The starting design was a 79-residue minibinder with two helices laid against methylated-DNA--protein-cysteine methyltransferase, a DNA repair protein. All structures and outcomes here were computed rather than measured.

Target: MFKVYYKMPLCYLSLHSDGKFLTRVDFCDNKRSEKNCSLLDLAKYELDLYFTHKLRKFSIPVLIQGTDFESKVYKALMEIPYGKIATYKDIAEKINHPKAFRAVGNANSKNQIPIFIPCHRVIASNGIGGYNGGLEIKRFLLENEGVNLK

Starting binder: QPDYDEEEIFELFEPIVKNMLERGFTEEEAAERAEAFLPIIKKRIKKNKKLKDKDFKRFKKRARKLFKKIFKKKKKKKQ

This is the structural model for those sequences.
């Protein structure tokens, strides 16, 4: 298992890989010891492009994890284009579970690979909604993509 | 040890290229992204010598051929 740290504007990201897939991304305050691999070098390169507005679609393969329902949610999240948003209800409808918008929210909050699986692009009908990394990071990511929620 | 191992690089790229195509990248978009990855991967393989310009251009041309093979291999990859 490989792990490196990437400095984003607000914090560090810890990036985890088995060498073939990105398996986990965490928001953290400090960098620690690293074990690098080629896939993680490519992931950091794409993050550089993302945070300088030169990348709209990540190419790094991610490991989709969770229950069958959660996996459907994450795949639907990955279809939300850069700079666009969807509601929890929109996602519930897209995966053919139109009444399950609370369960979509729960799945969204459990996303192990934020940014690459763009859970920040999903909001509540009445506002920004929650976010695993905190609302400051969610607002930053949305603003980085040209989305302003007031 | 060889200065450059094309097979190791292709083994890394094949799943990445397949992922790009499954996610709706065009062939041109996928090739452009893969070409941008090549200097990064070369550096990581710990070849103390950089690829010569001739070798790098040849590798890029072969990578484009690989992408075309992937696009055409639906029948061979149906399993």

The binder's first helix and the following loop ran along the target's loop from Lys57 to Pro61. Its second helix covered the target helix bearing Asp41, Leu42, Tyr45 and Glu46. Each variant mutated the template, the best binder so far, and was compared with it.

The first variant was Ile16Thr+Met20Gln+Arg44Leu. Ile16 had rested on the target's Pro61 and Met20 on Ser59, while Arg44 formed a salt bridge with Asp41 and a hydrogen bond to the Asn36 backbone. The predicted verdict was strongly destabilizing for binding. No reliable pose emerged, so the damage could not be traced to any one mutation.

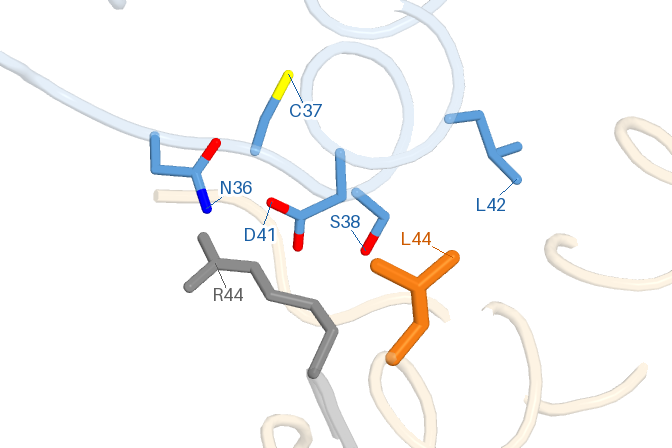
Arg44Leu near the target's Asn36, Ser38 and Asp41, with the old side chain gray, the new one orange and target residues blue. Each close-up shows one of several predicted models, with close polar atoms joined by dashes; the text follows the consensus of the predictions, so the two can differ.

Phe25Asn+Phe37Glu+Ile41Val changed residues touching the target's Lys57 and Ser59 (Phe25), Leu42, Tyr45 and Glu46 (Phe37), and Leu42 (Ile41). The prediction was much worse. Asn25 only grazed Lys57, Val41 still met Leu42, and Glu37 put a negative charge beside the target's Glu46. Repulsion and lost aromatic packing may both have contributed.

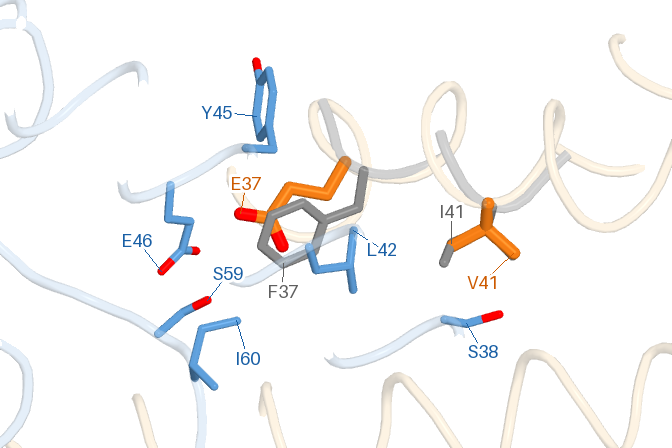
Phe37Glu and Ile41Val near the target's Leu42, Tyr45 and Glu46.

Arg44Leu alone replaced the partner of the target's Asp41 and Asn36. This binder underperformed the template in the prediction. Leucine touched the target's Ser38 and Asp41 but could supply neither salt bridge nor hydrogen bond, which probably explains the loss.

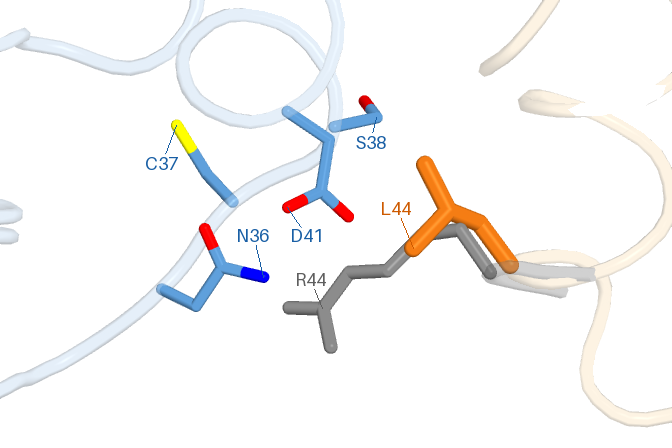
Arg44Leu beside the target's Asn36, Cys37, Ser38 and Asp41.

Lys73Glu reversed a charge in the third helix, where the lysine had no lasting contact with the target. It was predicted to benefit binding and became the template. The glutamate made no steady contact either, so the contacts do not explain the gain.

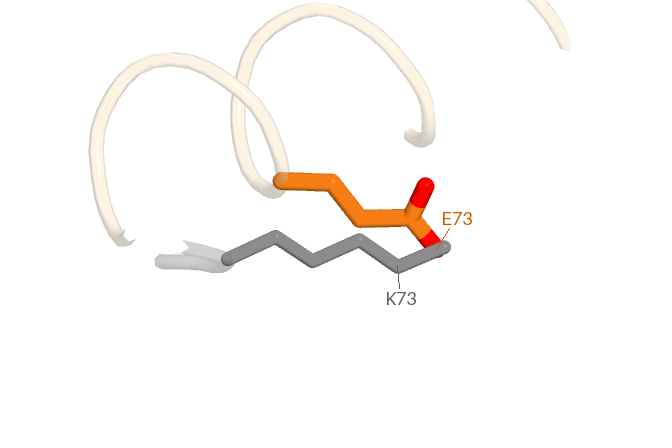
Lys73Glu, with no target residue close enough to be drawn.

Next came Pro15Asn+Asn19Thr+Arg23Met. Pro15 had touched the target's Phe21 and Pro61, Asn19 hydrogen-bonded to the Ser59 backbone, and Arg23 to the backbones of Phe58 and Met78. Put simply, the binder was expected to stick far less tightly. Thr19 still met the target's Pro61, but Asn15 and Met23 only brushed the surface. Losing these backbone bonds together may have loosened the first helix.

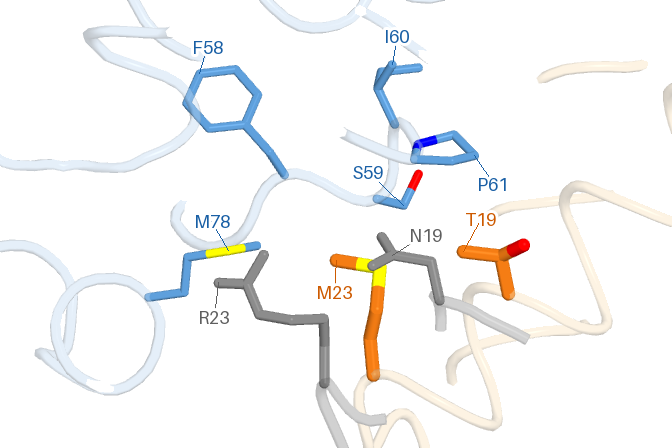
Arg23Met and Asn19Thr near the target's Phe58, Ser59, Pro61 and Met78.

Ile40Arg altered a residue nestled against the target's Asp41, Leu42 and Tyr45. The modelled complex was looser than the template's. Arginine kept Leu42 and Tyr45 but lost Asp41 instead of pairing with it, suggesting that a compact hydrophobic side chain suited this spot better.

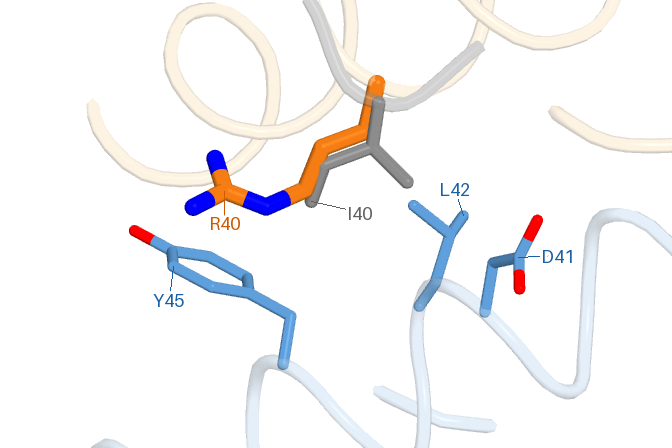
Ile40Arg beside the target's Asp41, Leu42 and Tyr45.

Arg33Phe replaced a side chain that formed a salt bridge with the target's Glu46 and a hydrogen bond to the Lys57 backbone. It was computed to be severely destabilizing for binding, leaving the binder's placement uncertain. Phenylalanine can make neither interaction, so a link to both the target's helix and its loop was presumably gone.

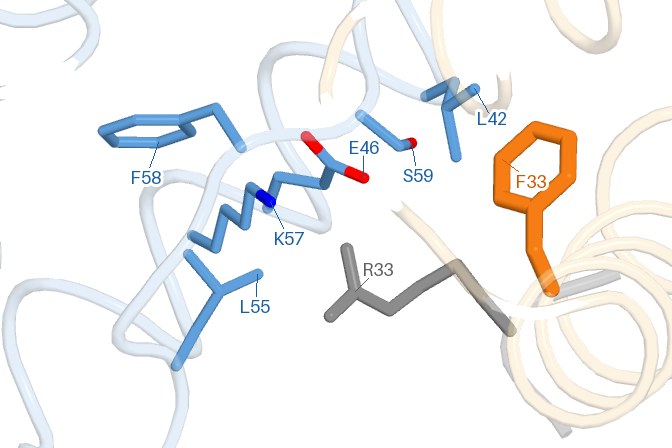
Arg33Phe near the target's Glu46, Leu55 and Lys57.

Phe25Glu changed the ring lying against the target's Lys57 and Ser59. The predicted result was far worse. Glu25 touched Lys57 without forming a salt bridge and lost Ser59, while the binder's Glu29 lost its own bridge to Lys57. Like the earlier asparagine, glutamate probably lacked the broad nonpolar face to cover this loop.

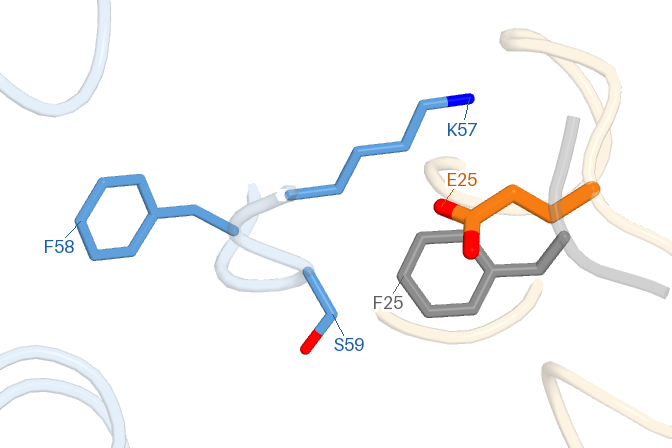
Phe25Glu beside the target's Lys57, Phe58 and Ser59.

Phe37Met swapped the ring spanning the target's Leu42, Tyr45 and Glu46 for a flexible chain. The variant fell short of the template in the prediction. Both Met37 and the binder's neighboring Ala36 lost touch with Tyr45, so being hydrophobic was apparently not enough here.

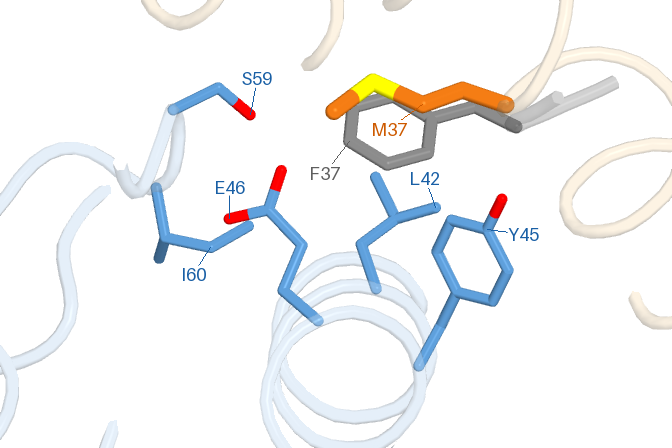
Phe37Met near the target's Leu42, Tyr45 and Glu46.

Phe13Met+Arg23Met+Lys47Arg changed two residues without steady target contacts, plus the arginine bonded to the target's Phe58 and Met78 backbones. The combination was predicted to be detrimental to binding. Met13 and Arg47 stayed out of contact, and Met23 made only a backbone hydrogen bond to the target's Lys57. The arginine's lost bonds may have mattered, but that mutation was not isolated.

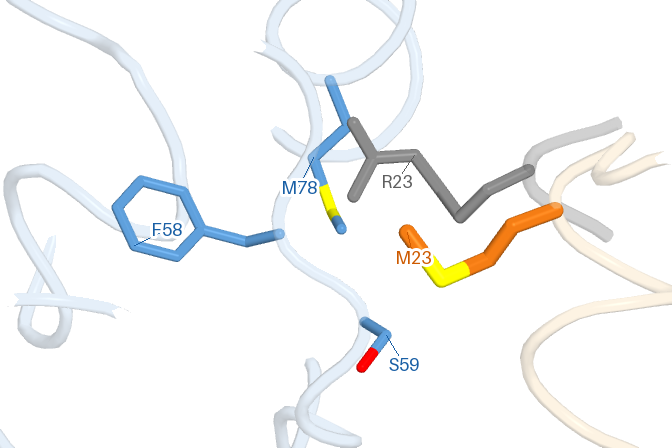
Arg23Met near the target's Phe58, Ser59 and Met78.

In Leu12Thr+Arg33Asn+Ile40Val, Leu12 had touched the target's Ser38, Leu39 and Leu42, Arg33 had held Glu46 and Lys57, and Ile40 had met Asp41, Leu42 and Tyr45. This binder was expected to hold on much more weakly. It found no dependable pose. Losing Arg33 was a plausible cause, given Arg33Phe, though the other two side chains also shrank.

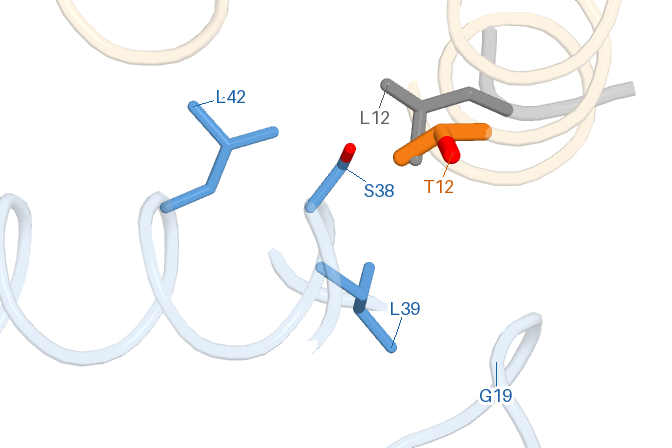
Leu12Thr near the target's Ser38, Leu39 and Leu42.

Ile16Val+Arg23Asn+Phe37His altered contacts with the target's Leu39 and Pro61 (Ile16), Phe58 and Met78 (Arg23), and Leu42, Tyr45 and Glu46 (Phe37). The computed complex was far looser, with no trustworthy arrangement to inspect. A more polar ring may have suited Leu42 poorly, but the three effects could not be separated.

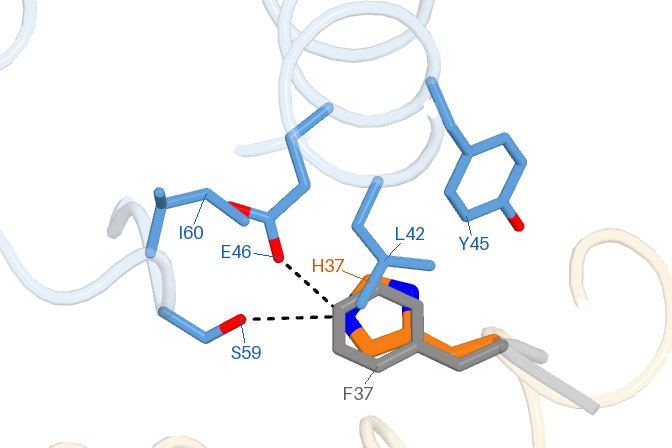
Phe37His near the target's Leu42, Tyr45 and Glu46.

Pro15Asn+Ile16Val+Arg23Met changed the proline and isoleucine that both met the target's Pro61, along with the arginine at Phe58 and Met78. The set was predicted to stabilize binding, and all three mutations entered the template. Val16 kept the target's Pro61, Asn15 skimmed it, and Met23 settled against Phe58 and Ser59. The binder's Tyr4 also gained a hydrogen bond to the target's Ser38 backbone, while Arg44 lost its bond to Asn36. Each mutation had appeared in a losing variant, so their effects seemed to depend on context. Unlike the earlier Pro15Asn+Asn19Thr+Arg23Met, this set kept Asn19.

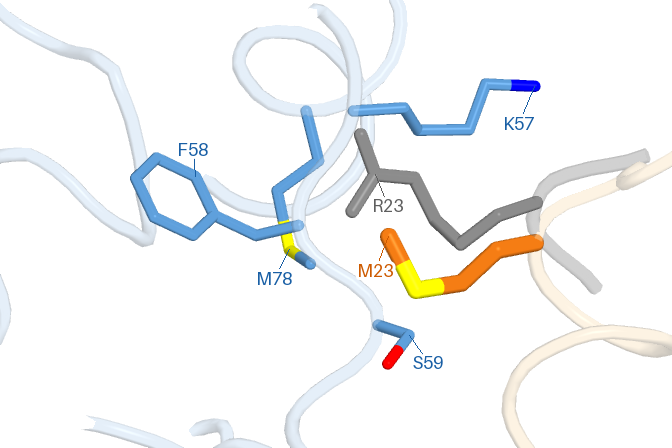
Arg23Met near the target's Lys57, Phe58, Ser59 and Met78.

Asn19Thr alone replaced the amide that bonded to the target's Ser59 backbone and touched Pro61. The prediction was worse. Threonine touched both residues but lost the hydrogen bond, probably because it was too short. The binder's Met23 also slid from Phe58 and Ser59 toward Met78.

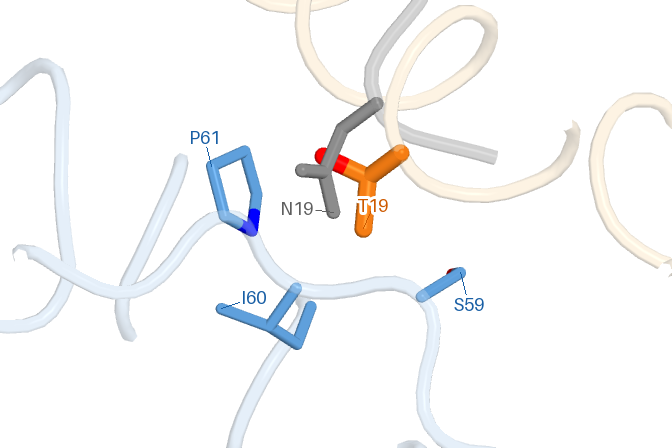
Asn19Thr beside the target's Ser59, Ile60 and Pro61.

In Pro2Ile+Met20Ser+Arg44Trp, Pro2 had grazed the target's Asn36, Met20 had rested on Ser59, and Arg44 had paired with Asp41. The variant trailed the template by a wide predicted margin and had no convincing pose. Tryptophan cannot form that salt bridge and serine offers little packing, so either could have contributed.

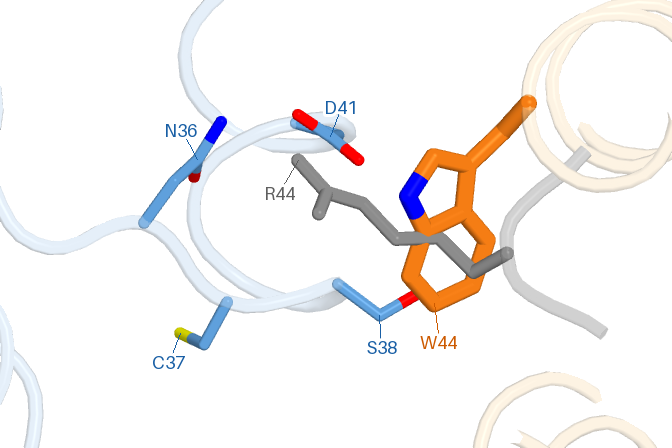
Arg44Trp, laid onto the template's pose, near the target's Asn36, Ser38 and Asp41.

Phe37Leu put a branched side chain in place of the ring against the target's Leu42, Tyr45 and Glu46. It was predicted to harm binding. Leucine kept Leu42 and Tyr45 but lost Glu46, and the binder's Val16 lost the target's Pro61. Like methionine, it seemed unable to cover the whole patch.

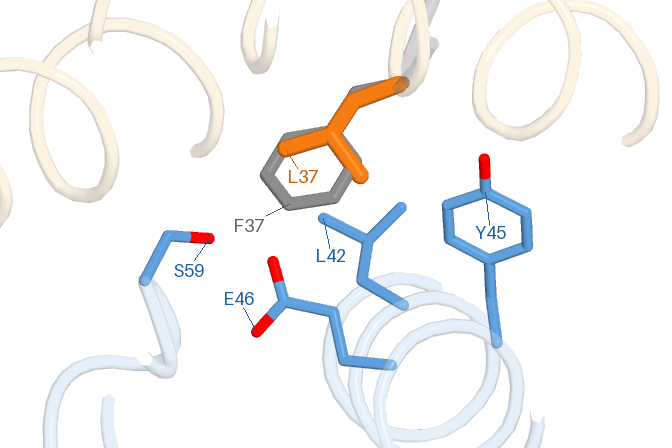
Phe37Leu near the target's Leu42, Tyr45 and Glu46.

The best design overall carried Pro15Asn+Ile16Val+Arg23Met+Lys73Glu. It was predicted to bind better than the start, with a confidently modelled interface.

Final binder: QPDYDEEEIFELFENVVKNMLEMGFTEEEAAERAEAFLPIIKKRIKKNKKLKDKDFKRFKKRARKLFKKIFKEKKKKKQ

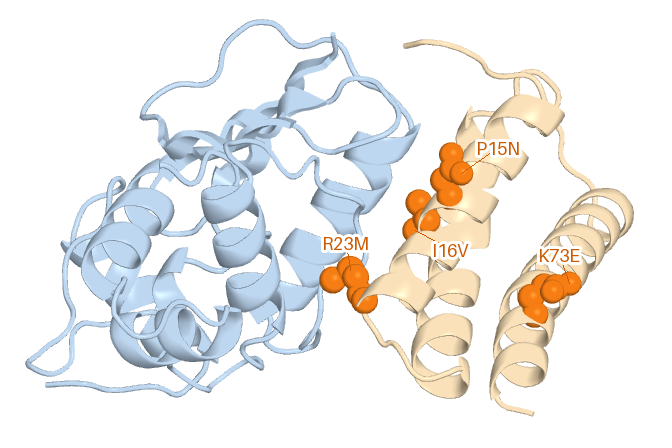
The final complex, with the target pale blue, the binder pale orange and side chains that differ from the start as orange spheres.

Against this target, the predictions favored a hydrophobic center with polar anchors around it. On the target's helix, they preferred the binder's Phe37 and Ile40 over Leu42 and Tyr45, flanked by Arg33 pairing with Glu46 and Arg44 with Asp41. On the target's loop, they preferred Phe25 against Lys57 and Ser59, and Asn19 reaching the Ser59 backbone. The binder's Leu12, Val16, Met20 and Met23 added nonpolar packing, though those positions were only changed in combinations.

The predictions argued against hydrophobic replacements for either anchoring arginine, against swapping the ring at 37 for a nonaromatic chain, and against shortening Asn19. They also disfavored charges at binder positions 25 and 40, where even an oppositely charged target residue nearby did not yield a salt bridge.